The target is a META domain-containing protein from Stenotrophomonas: MLGWAEGSPAWLDSTYPTAKETGMILSRIFALLLATTPAGLAAASDASDLQRLQAYEWHLTHAVDSNGKRLDALFIASDPPVGLLFRGTSANVLNLCNGMGGPYTLKDSQLTLGSMEQNLKGCFGAKGEQETEAKRRILGTSTLIMGRAGPLTLHTARGDTLVFAPVPLKNR

The starting binder is a nanobody of 115 residues: QLQLVESGGGLVQAGGSMRLSCAASRNIDNDLMGWHRQAPGKQRELVAKIFRTYTKYADSVKGRFTISRDNTKNTVYLQMNSLKVEDTAVYYCAAFDPDTVEQYWGQGTQVTVSS

Predicted starting complex, target first:
């Protein structure tokens, strides 16, 4: 974390700089200070996470509840895994019986997938159960936890851990 | 590998306070840290979690319990105030490592609240 360890630069307080040089110096100092404050660190983390969210399609690989019990209804072996896609301010939940899409927000590592619109196809058997569980577990507000090199994890309000692997947006 | 060691549990009178500590064997700045509890005959439940600056609590403990961390000591705390008999449980520290996608648990510490 950058902090005040370096203090004010000596050239800031001992010279008679032009207004442009002074504005430049203060702008750079302000930007660094903002990035190291609690609010600035949270915003920078959210911005970095948002960029990564939007860089990939995300496919569910693991899902357990707060007791470590696997959420088997989310997985159908013959089907593509449940997916997430983020574009701009919109998110989609993919590979369910009915497509779902709607707005999302990310603030302070909290990912909110709000009310989503979907088609109203009849969904039978395992696909119907999968859709019900996906809505129950994925919609709402979760803690977004991104590993440095790969997976996206949603830790839900009820304590579920849902892990997604990145997939390139342009599949070949 | 991450090891988690809880301390601070014991017997306390209802209405009293207790602070649990969880010392981690490595830096936990980017881990999801939490406290869970399991009362006799019940399933383990999330009590509190902390990730970066975000904290969240179970409804049953809001306003009474506070989770915090000291990243210079790799330690997470649970301050428990206004304790109730219903808070009696084994309390577990938990860590989720987002880089390895692994969940770690401490061995647990007993908290017993007497009336």
């Amino acid at each position: 974390m950058l902090g005040w360890a370096e203090g004010s630069p000596a050239w800031l307080d001992s010279t008679y700089p032009t207004a442009k040089e002074t504005g430049m110096i203060l702008s750079r100092i302000f930007a660094l200070l903002l990035a190291t404050t609690p609010a600035g660190l949270a915003a920078a983390s959210d911005a970095s996470d948002l960029q990564r969210l939007q860089a990939y399609e995300w496919h569910l690989t693991h899902a357990v509840d707060s007791n470590g019990k696997r959420l088997d209804a989310l997985f159908i072996a013959s089907d593509p895994p449940v997916g997430l896609l983020f574009r701009g301010t919109s998110a989609n939940v993919l590979n369910l019986c009915n497509g779902m899409g709607g707005p999302y927000t990310l603030k302070d590592s909290q990912l909110t997938l709000g009310s989503m619109e979907q088609n109203l196809k009849g969904c039978f058997g395992a696909k119907g159960e999968q859709e019900t569980e996906a809505k129950r577990r994925i919609l709402g507000t979760s803690t977004l936890i991104m590993g440095r090199a790969g997976p996206l994890t949603l830790h839900t309000a009820r304590g579920d851990t849902l892990v997604f692997a990145p997939v390139p947006l342009k599949n070949r | 590998q991450l090891q988690l060691v809880e301390s601070g549990g014991g017997l306390v009178q209802a209405g009293g306070s207790m602070r649990l500590s969880c010392a981690a064997s490595r830096n936990i700045d980017n881990d999801l840290m939490g406290w869970h509890r399991q009362a006799p005959g019940k399933q383990r439940e999330l009590v509190a979690k902390i990730f970066r600056t975000y904290t969240k609590y179970a409804d049953s403990v809001k306003g009474r319990f506070t989770i915090s961390r000291d990243n210079t000591k790799n330690t997470v705390y649970l301050q428990m105030n206004s304790l109730k008999v219903e808070d009696t449980a084994v309390y577990y520290c938990a860590a989720f490592d987002p880089d390895t996608v692994e969940q770690y648990w401490g061995q647990g510490t007993q908290v017993t609240v007497s009336s």

The site centers on the target's strands. Binder L32, F51 and P98 gather around target I145, binder F96 lies against target T153 and T161, and binder K49 hydrogen-bonds to target T143 and H155. Salt bridges join binder R52 to D49 on a target helix and binder D99 to R148 in a target loop.

All structures and outcomes here are computed predictions, and experiments might show otherwise. Numbering runs sequentially along each chain and follows no antibody scheme. Each design is made from and compared with the reference, the best design so far.

The first edit, D99→R, replaces the CDR3 aspartate that pairs with target R148 and hydrogen-bonds to its backbone. In the model, the variant looks like a worse binder than the reference. R99 finds no lasting partner, and losing the charge pair probably accounts for the decline. D99 stays.

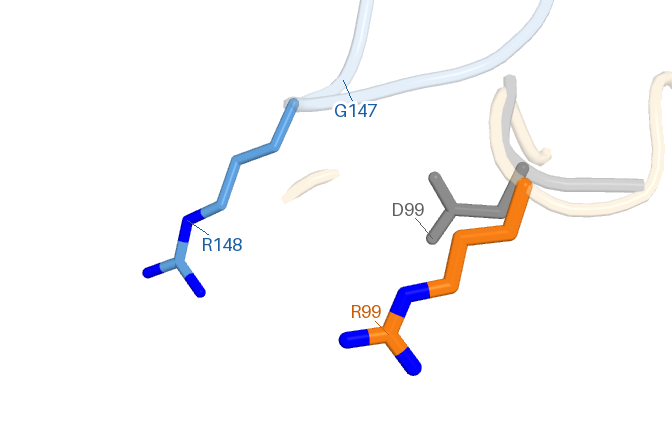
D99→R beside target G147 and R148, with the old side chain gray, the new one orange and target residues blue. Throughout, dashed lines are the polar contacts of just the one model drawn; the text counts only contacts that most of the models share.

Next come Y54→F in CDR2, where tyrosine touches and hydrogen-bonds to target Q110, and F96→Y in CDR3, over target T153 and T161. The pair is predicted to be favorable for binding and becomes the reference. F54 still rests on Q110 without the hydrogen bond, while Y96 keeps its packing and adds a bond to T153. Binder N30 gains a bond to the backbone of target M146, and binder R44 and K49 lose backbone-mediated bonds to target N67 and H155. The new hydroxyl plausibly suits a threonine surface, but neither edit can be credited alone.

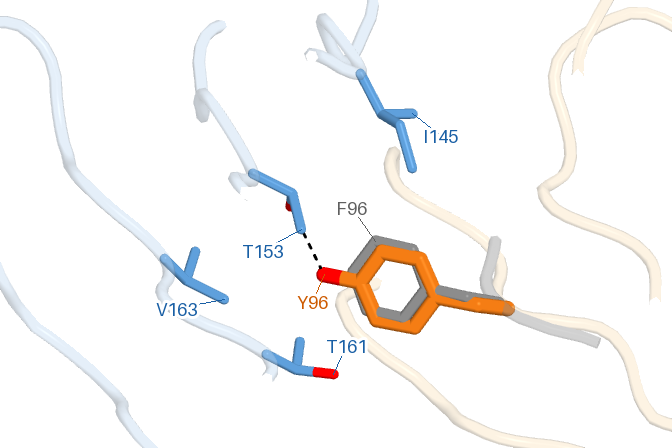
F96→Y among target I145, T153, T161 and V163.

L32→I alters the CDR1 leucine touching target I145 and H155, while Y96→T replaces the ring on T153 and T161. Together they are expected to make the binder much looser, and both are dropped. The model cannot place this variant reliably. Lost aromatic surface or isoleucine's different branching could be responsible.

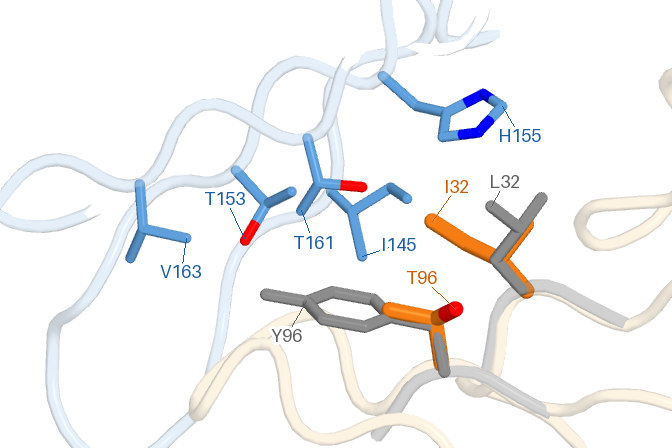
Y96→T and L32→I laid onto the reference pose, near target I145, T153, H155 and T161.

F51→L changes the CDR2 ring lying on target S109, T143 and I145, and Y96→W enlarges the one on T153 and T161. The modelled variant looks like a far worse binder than the reference. L51 no longer reaches S109, and binder N30 loses its backbone partner. W96 keeps tyrosine's contacts and adds target V163, so touching more residues at one position does not ensure a better design.

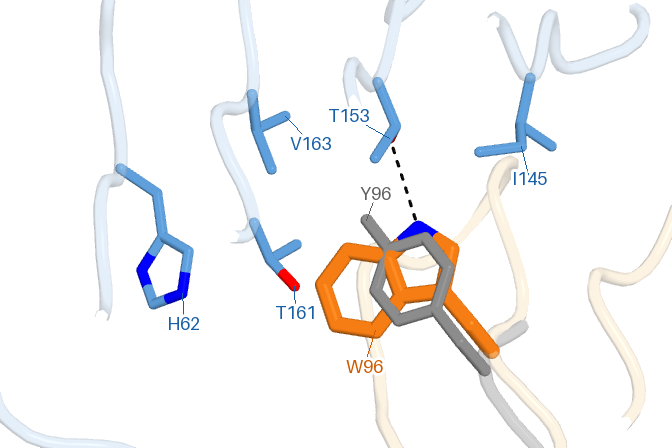
Y96→W amid target H62, I145, T153, T161 and V163.

L32→H and K49→M edit two neighbors of target H155, the leucine that also covers I145 and the lysine that also bonds to T143. The combination is computed to be strongly unfavorable for binding. The binder shifts, H32 retains only I145, and M49 merely grazes lysine's partners. Methionine cannot replace the amine's hydrogen bonds, which may explain part of the loss.

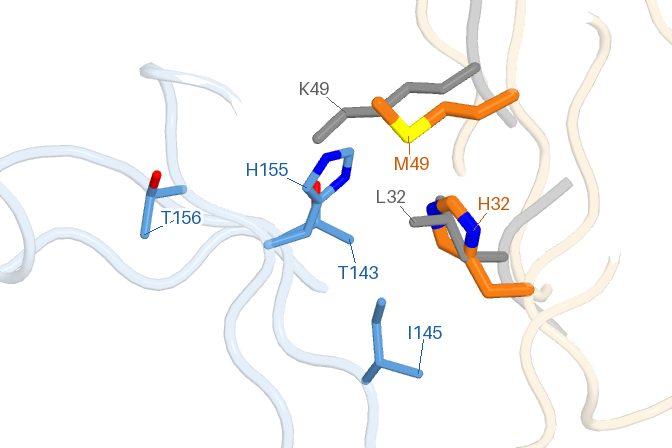
K49→M and L32→H with target T143, I145, H155 and T156.

Y96→A, on its own, exchanges the tyrosine on target T153 and T161 for alanine. The prediction is a much looser binder, with no dependable placement on the target. A methyl group presumably cannot cover the strand surface as the ring does, and it offers no hydrogen bond.

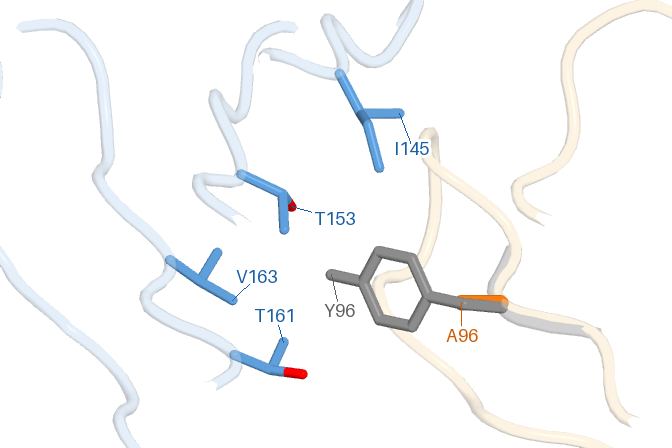
Y96→A laid onto the reference pose, by target I145, T153, T161 and V163.

T53→Q lengthens a CDR2 residue that only brushes target P38 and A42. The edit is predicted to be roughly neutral for binding, and T53 stays. Glutamine just skims P38 and L41, so little seems to be gained or lost at this edge.

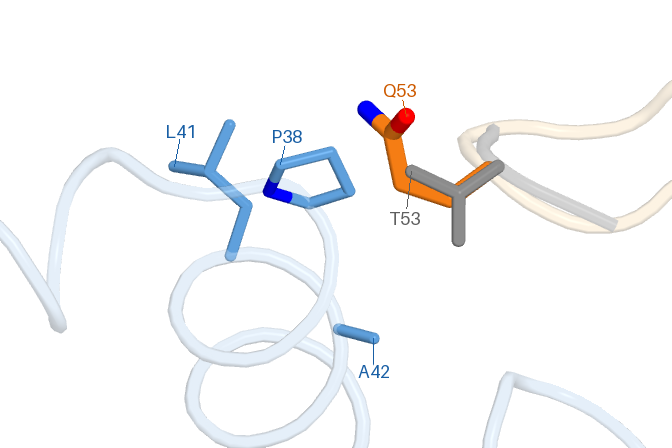
T53→Q near target P38, L41 and A42.

L32→G removes the side chain on target I145 and H155, and D99→I replaces the partner of target R148. The expected result is a far looser binder. No trustworthy pose emerges. The edits sacrifice nonpolar bulk and a complementary charge at once, and their costs cannot be separated.

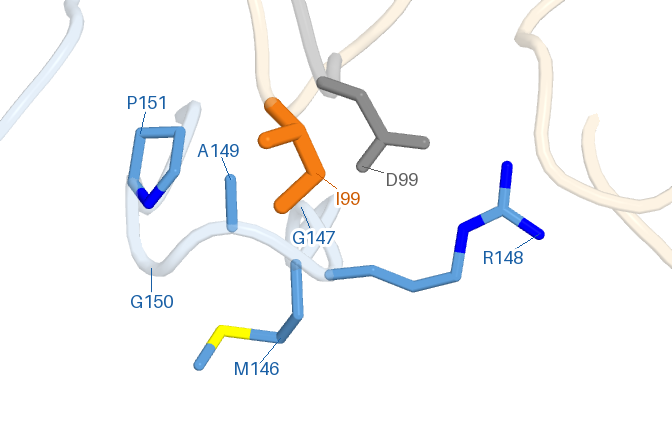
D99→I laid onto the reference pose, along target M146 through P151.

K49→Y replaces the lysine bonded to target T143 and H155, and T53→I the threonine close to P38 and A42. This variant looks like a worse binder in the model. Y49 bonds to both of lysine's partners and I53 settles against target A42 and D108, but the binder moves, parting its F51 from target T143 and its Y96 from T161. The new contacts may come at the expense of that central packing.

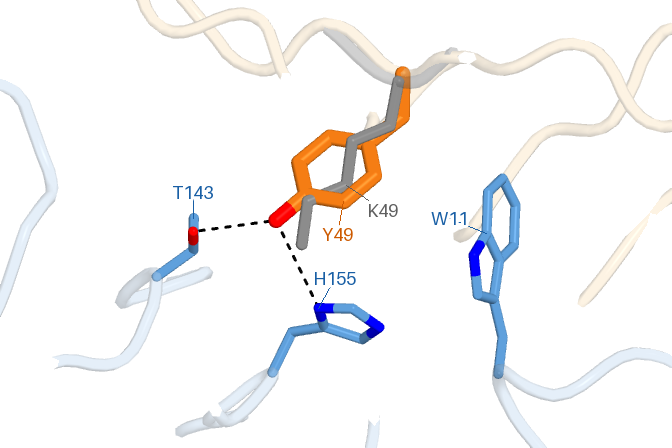
K49→Y with target W11, T143 and H155, the reference binder laid onto the new pose.

D99→S puts a small, neutral side chain in place of the aspartate paired with target R148. The computed variant looks like a far worse binder. S99 holds no stable contact, the pose changes, and binder N30 and P98 let go of target M146 and G147. Aspartate appears to anchor CDR3, although the contacts do not explain why serine fares worse than arginine.

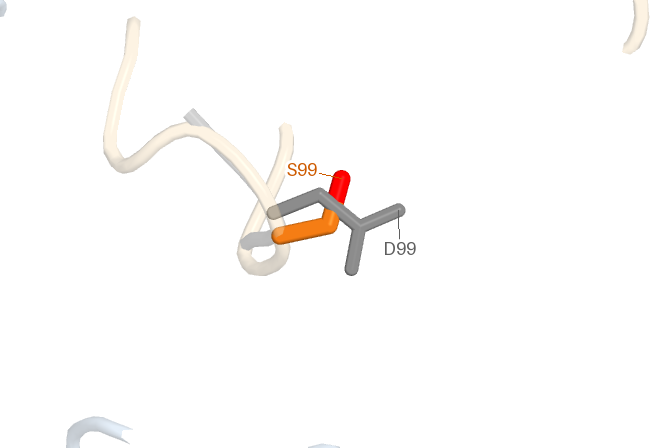
D99→S, with the reference binder laid onto the new pose and no target residue near enough to draw.

F51→S and Y96→V replace the rings on target S109, T143 and I145 and on T153 and T161, respectively. They are predicted to be highly unfavorable for binding. The binder's position becomes uncertain, perhaps because two short side chains leave too little surface against the strands.

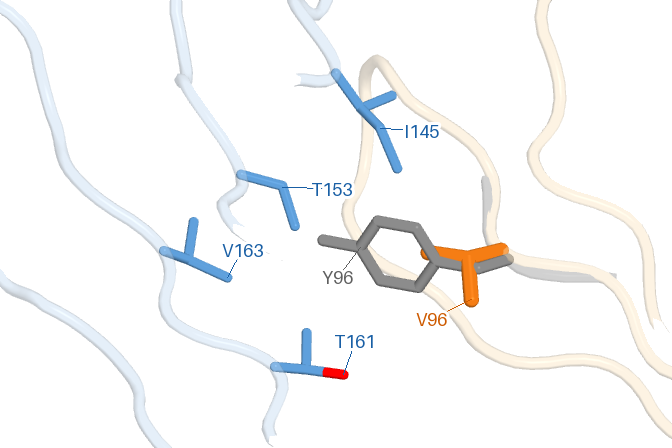
Y96→V laid onto the reference pose, beside target I145, T153, T161 and V163.

R52→Y replaces the CDR2 arginine that touches target S45, bonds to S109 and pairs with D49, while Y96→W again changes the ring on T153 and T161. The edits are expected to loosen binding greatly. In a shifted pose, Y52 has no consistent partner, and W96 leaves T153 to lie on H155 and T161, bonding to the latter. The lost salt bridge is a plausible cause, though tryptophan may contribute.

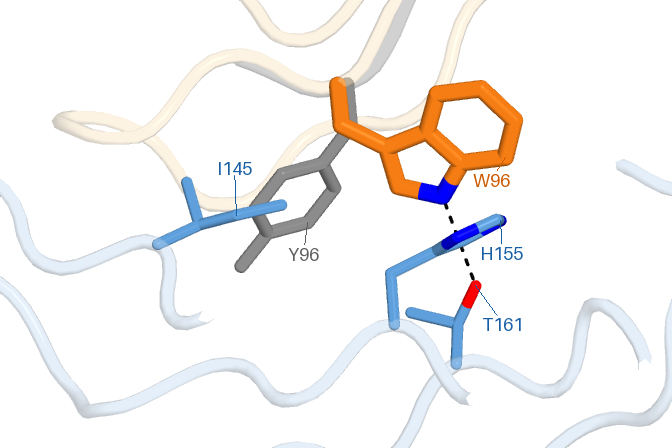
Y96→W with target I145, H155 and T161, the reference binder laid onto the new pose.

Q103→W changes a CDR3 glutamine that has no regular contact with the target. The modelled variant looks like a better binder and becomes the reference, carrying F54 and Y96 with it. W103 lies against target H155 and hydrogen-bonds to T161. The indole probably suits this spot because it offers both a broad face and an NH donor.

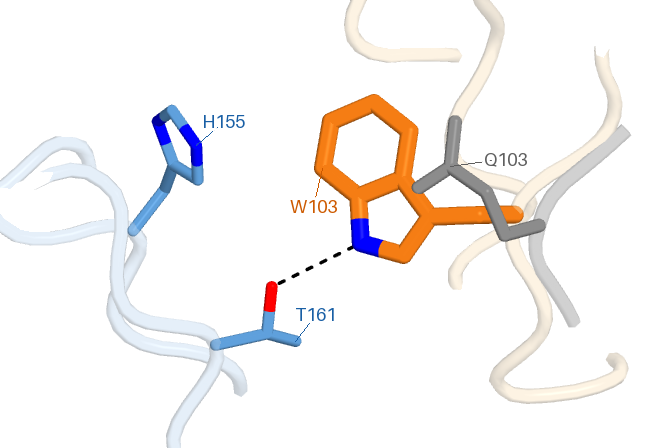
Q103→W beside target H155 and T161.

F51→H puts a polar ring where phenylalanine meets target S109, T143 and I145. It is computed to be about neutral for binding, and F51 stays. H51 keeps T143 and I145, but both it and binder R52 lose S109. New contacts from binder F54 to target D108 and from binder P98 to target M146 may compensate.

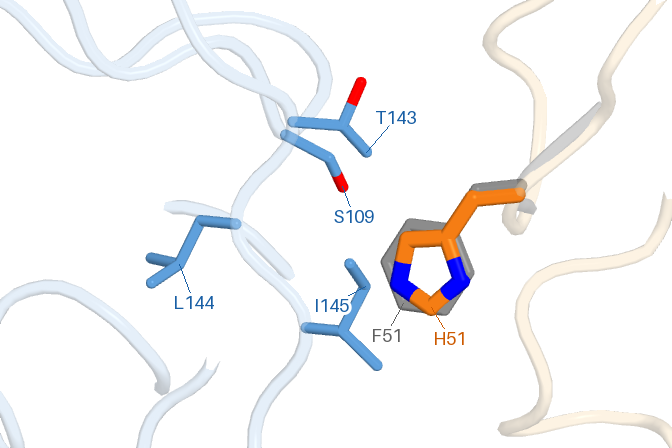
F51→H among target S109, T143, L144 and I145.

K49→T and R52→Y replace the lysine bonded to target T143 and H155 and the arginine engaging S45, D49 and S109. The predicted effect is a much looser binder. The pose moves, T49 touches H155 without bonding, Y52 hardly reaches S45 and S109, and binder W103 slips off H155. Losing both sets of polar links probably unsettles CDR2.

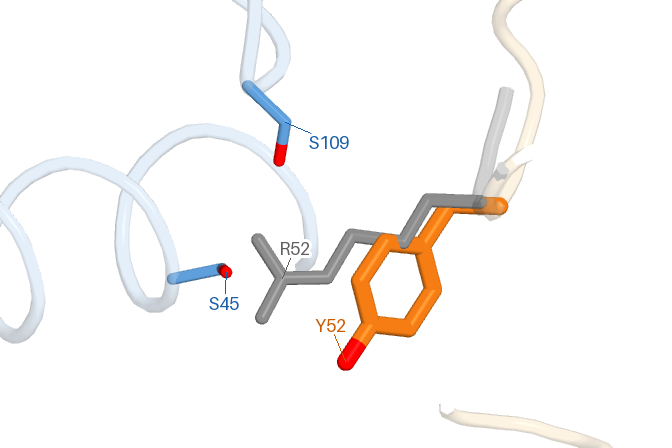
R52→Y near target S45 and S109, the reference binder laid onto the new pose.

F51→L now comes alone, replacing the ring on target S109, T143 and I145. In the model it looks like a worse binder than the reference. L51 keeps only T143, and binder N30 loses its bond to target M146, although binder R52 gains one to target S45. Since histidine is tolerated, a flat ring reaching I145 seems to matter more than hydrophobicity.

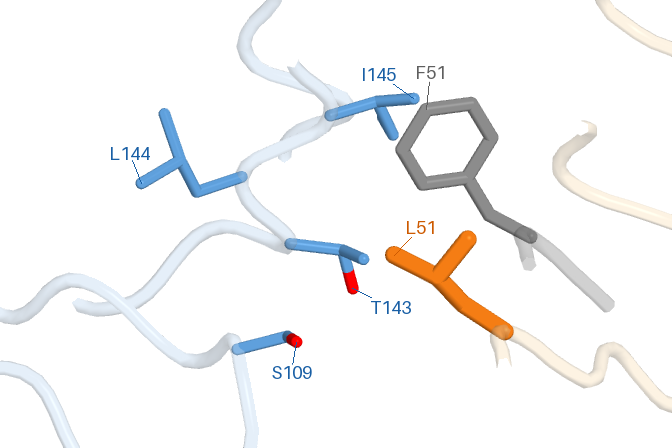
F51→L among target S109, T143, L144 and I145.

Y96→V, also alone, replaces the tyrosine on target T153 and T161. It is predicted to be very unfavorable for binding. V96 makes no sustained contact, binder P98 leaves target I145 and G147, and binder N30 loses its bond. The ring apparently helps seat the surrounding loops as well as covering its own patch.

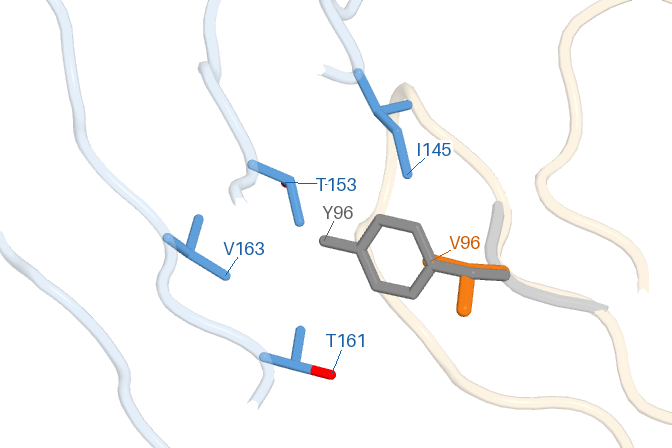
Y96→V with target I145, T153, T161 and V163.

The best design overall carries Y54→F, F96→Y and Q103→W. It has a confidently modelled interface and is predicted to bind far better than the start.

Its sequence is: QLQLVESGGGLVQAGGSMRLSCAASRNIDNDLMGWHRQAPGKQRELVAKIFRTFTKYADSVKGRFTISRDNTKNTVYLQMNSLKVEDTAVYYCAAYDPDTVEWYWGQGTQVTVSS

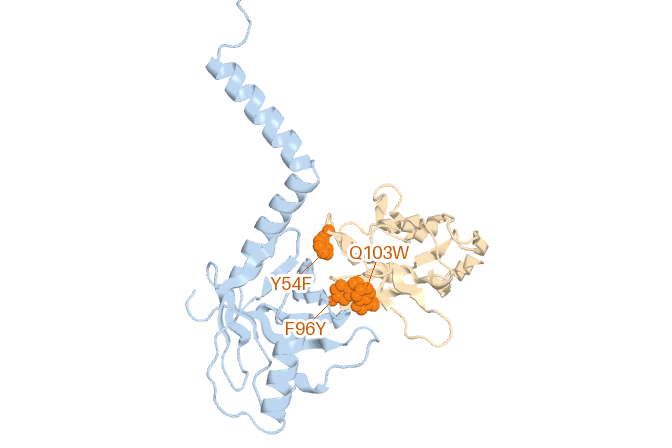
The whole final complex, target pale blue and binder pale orange, with side chains that differ from the start as orange spheres.

Against this target, the predictions favor aromatic rings over the strands, flanked by complementary charges. On the binder, that means tyrosine at 96 for target T153 and T161, tryptophan at 103 for H155 and T161, and phenylalanine or histidine at 51 for T143 and I145. Aspartate at 99, facing target R148, is the best-supported charge. Binder L32, K49 and R52 also appear worth keeping, though they are changed only in paired edits. Position 54 accommodates phenylalanine alongside Y96, and 53 tolerates glutamine. The predictions disfavor small side chains at 96, leucine at 51, loss of the acid at 99, and combinations that gain peripheral contacts while displacing the central rings.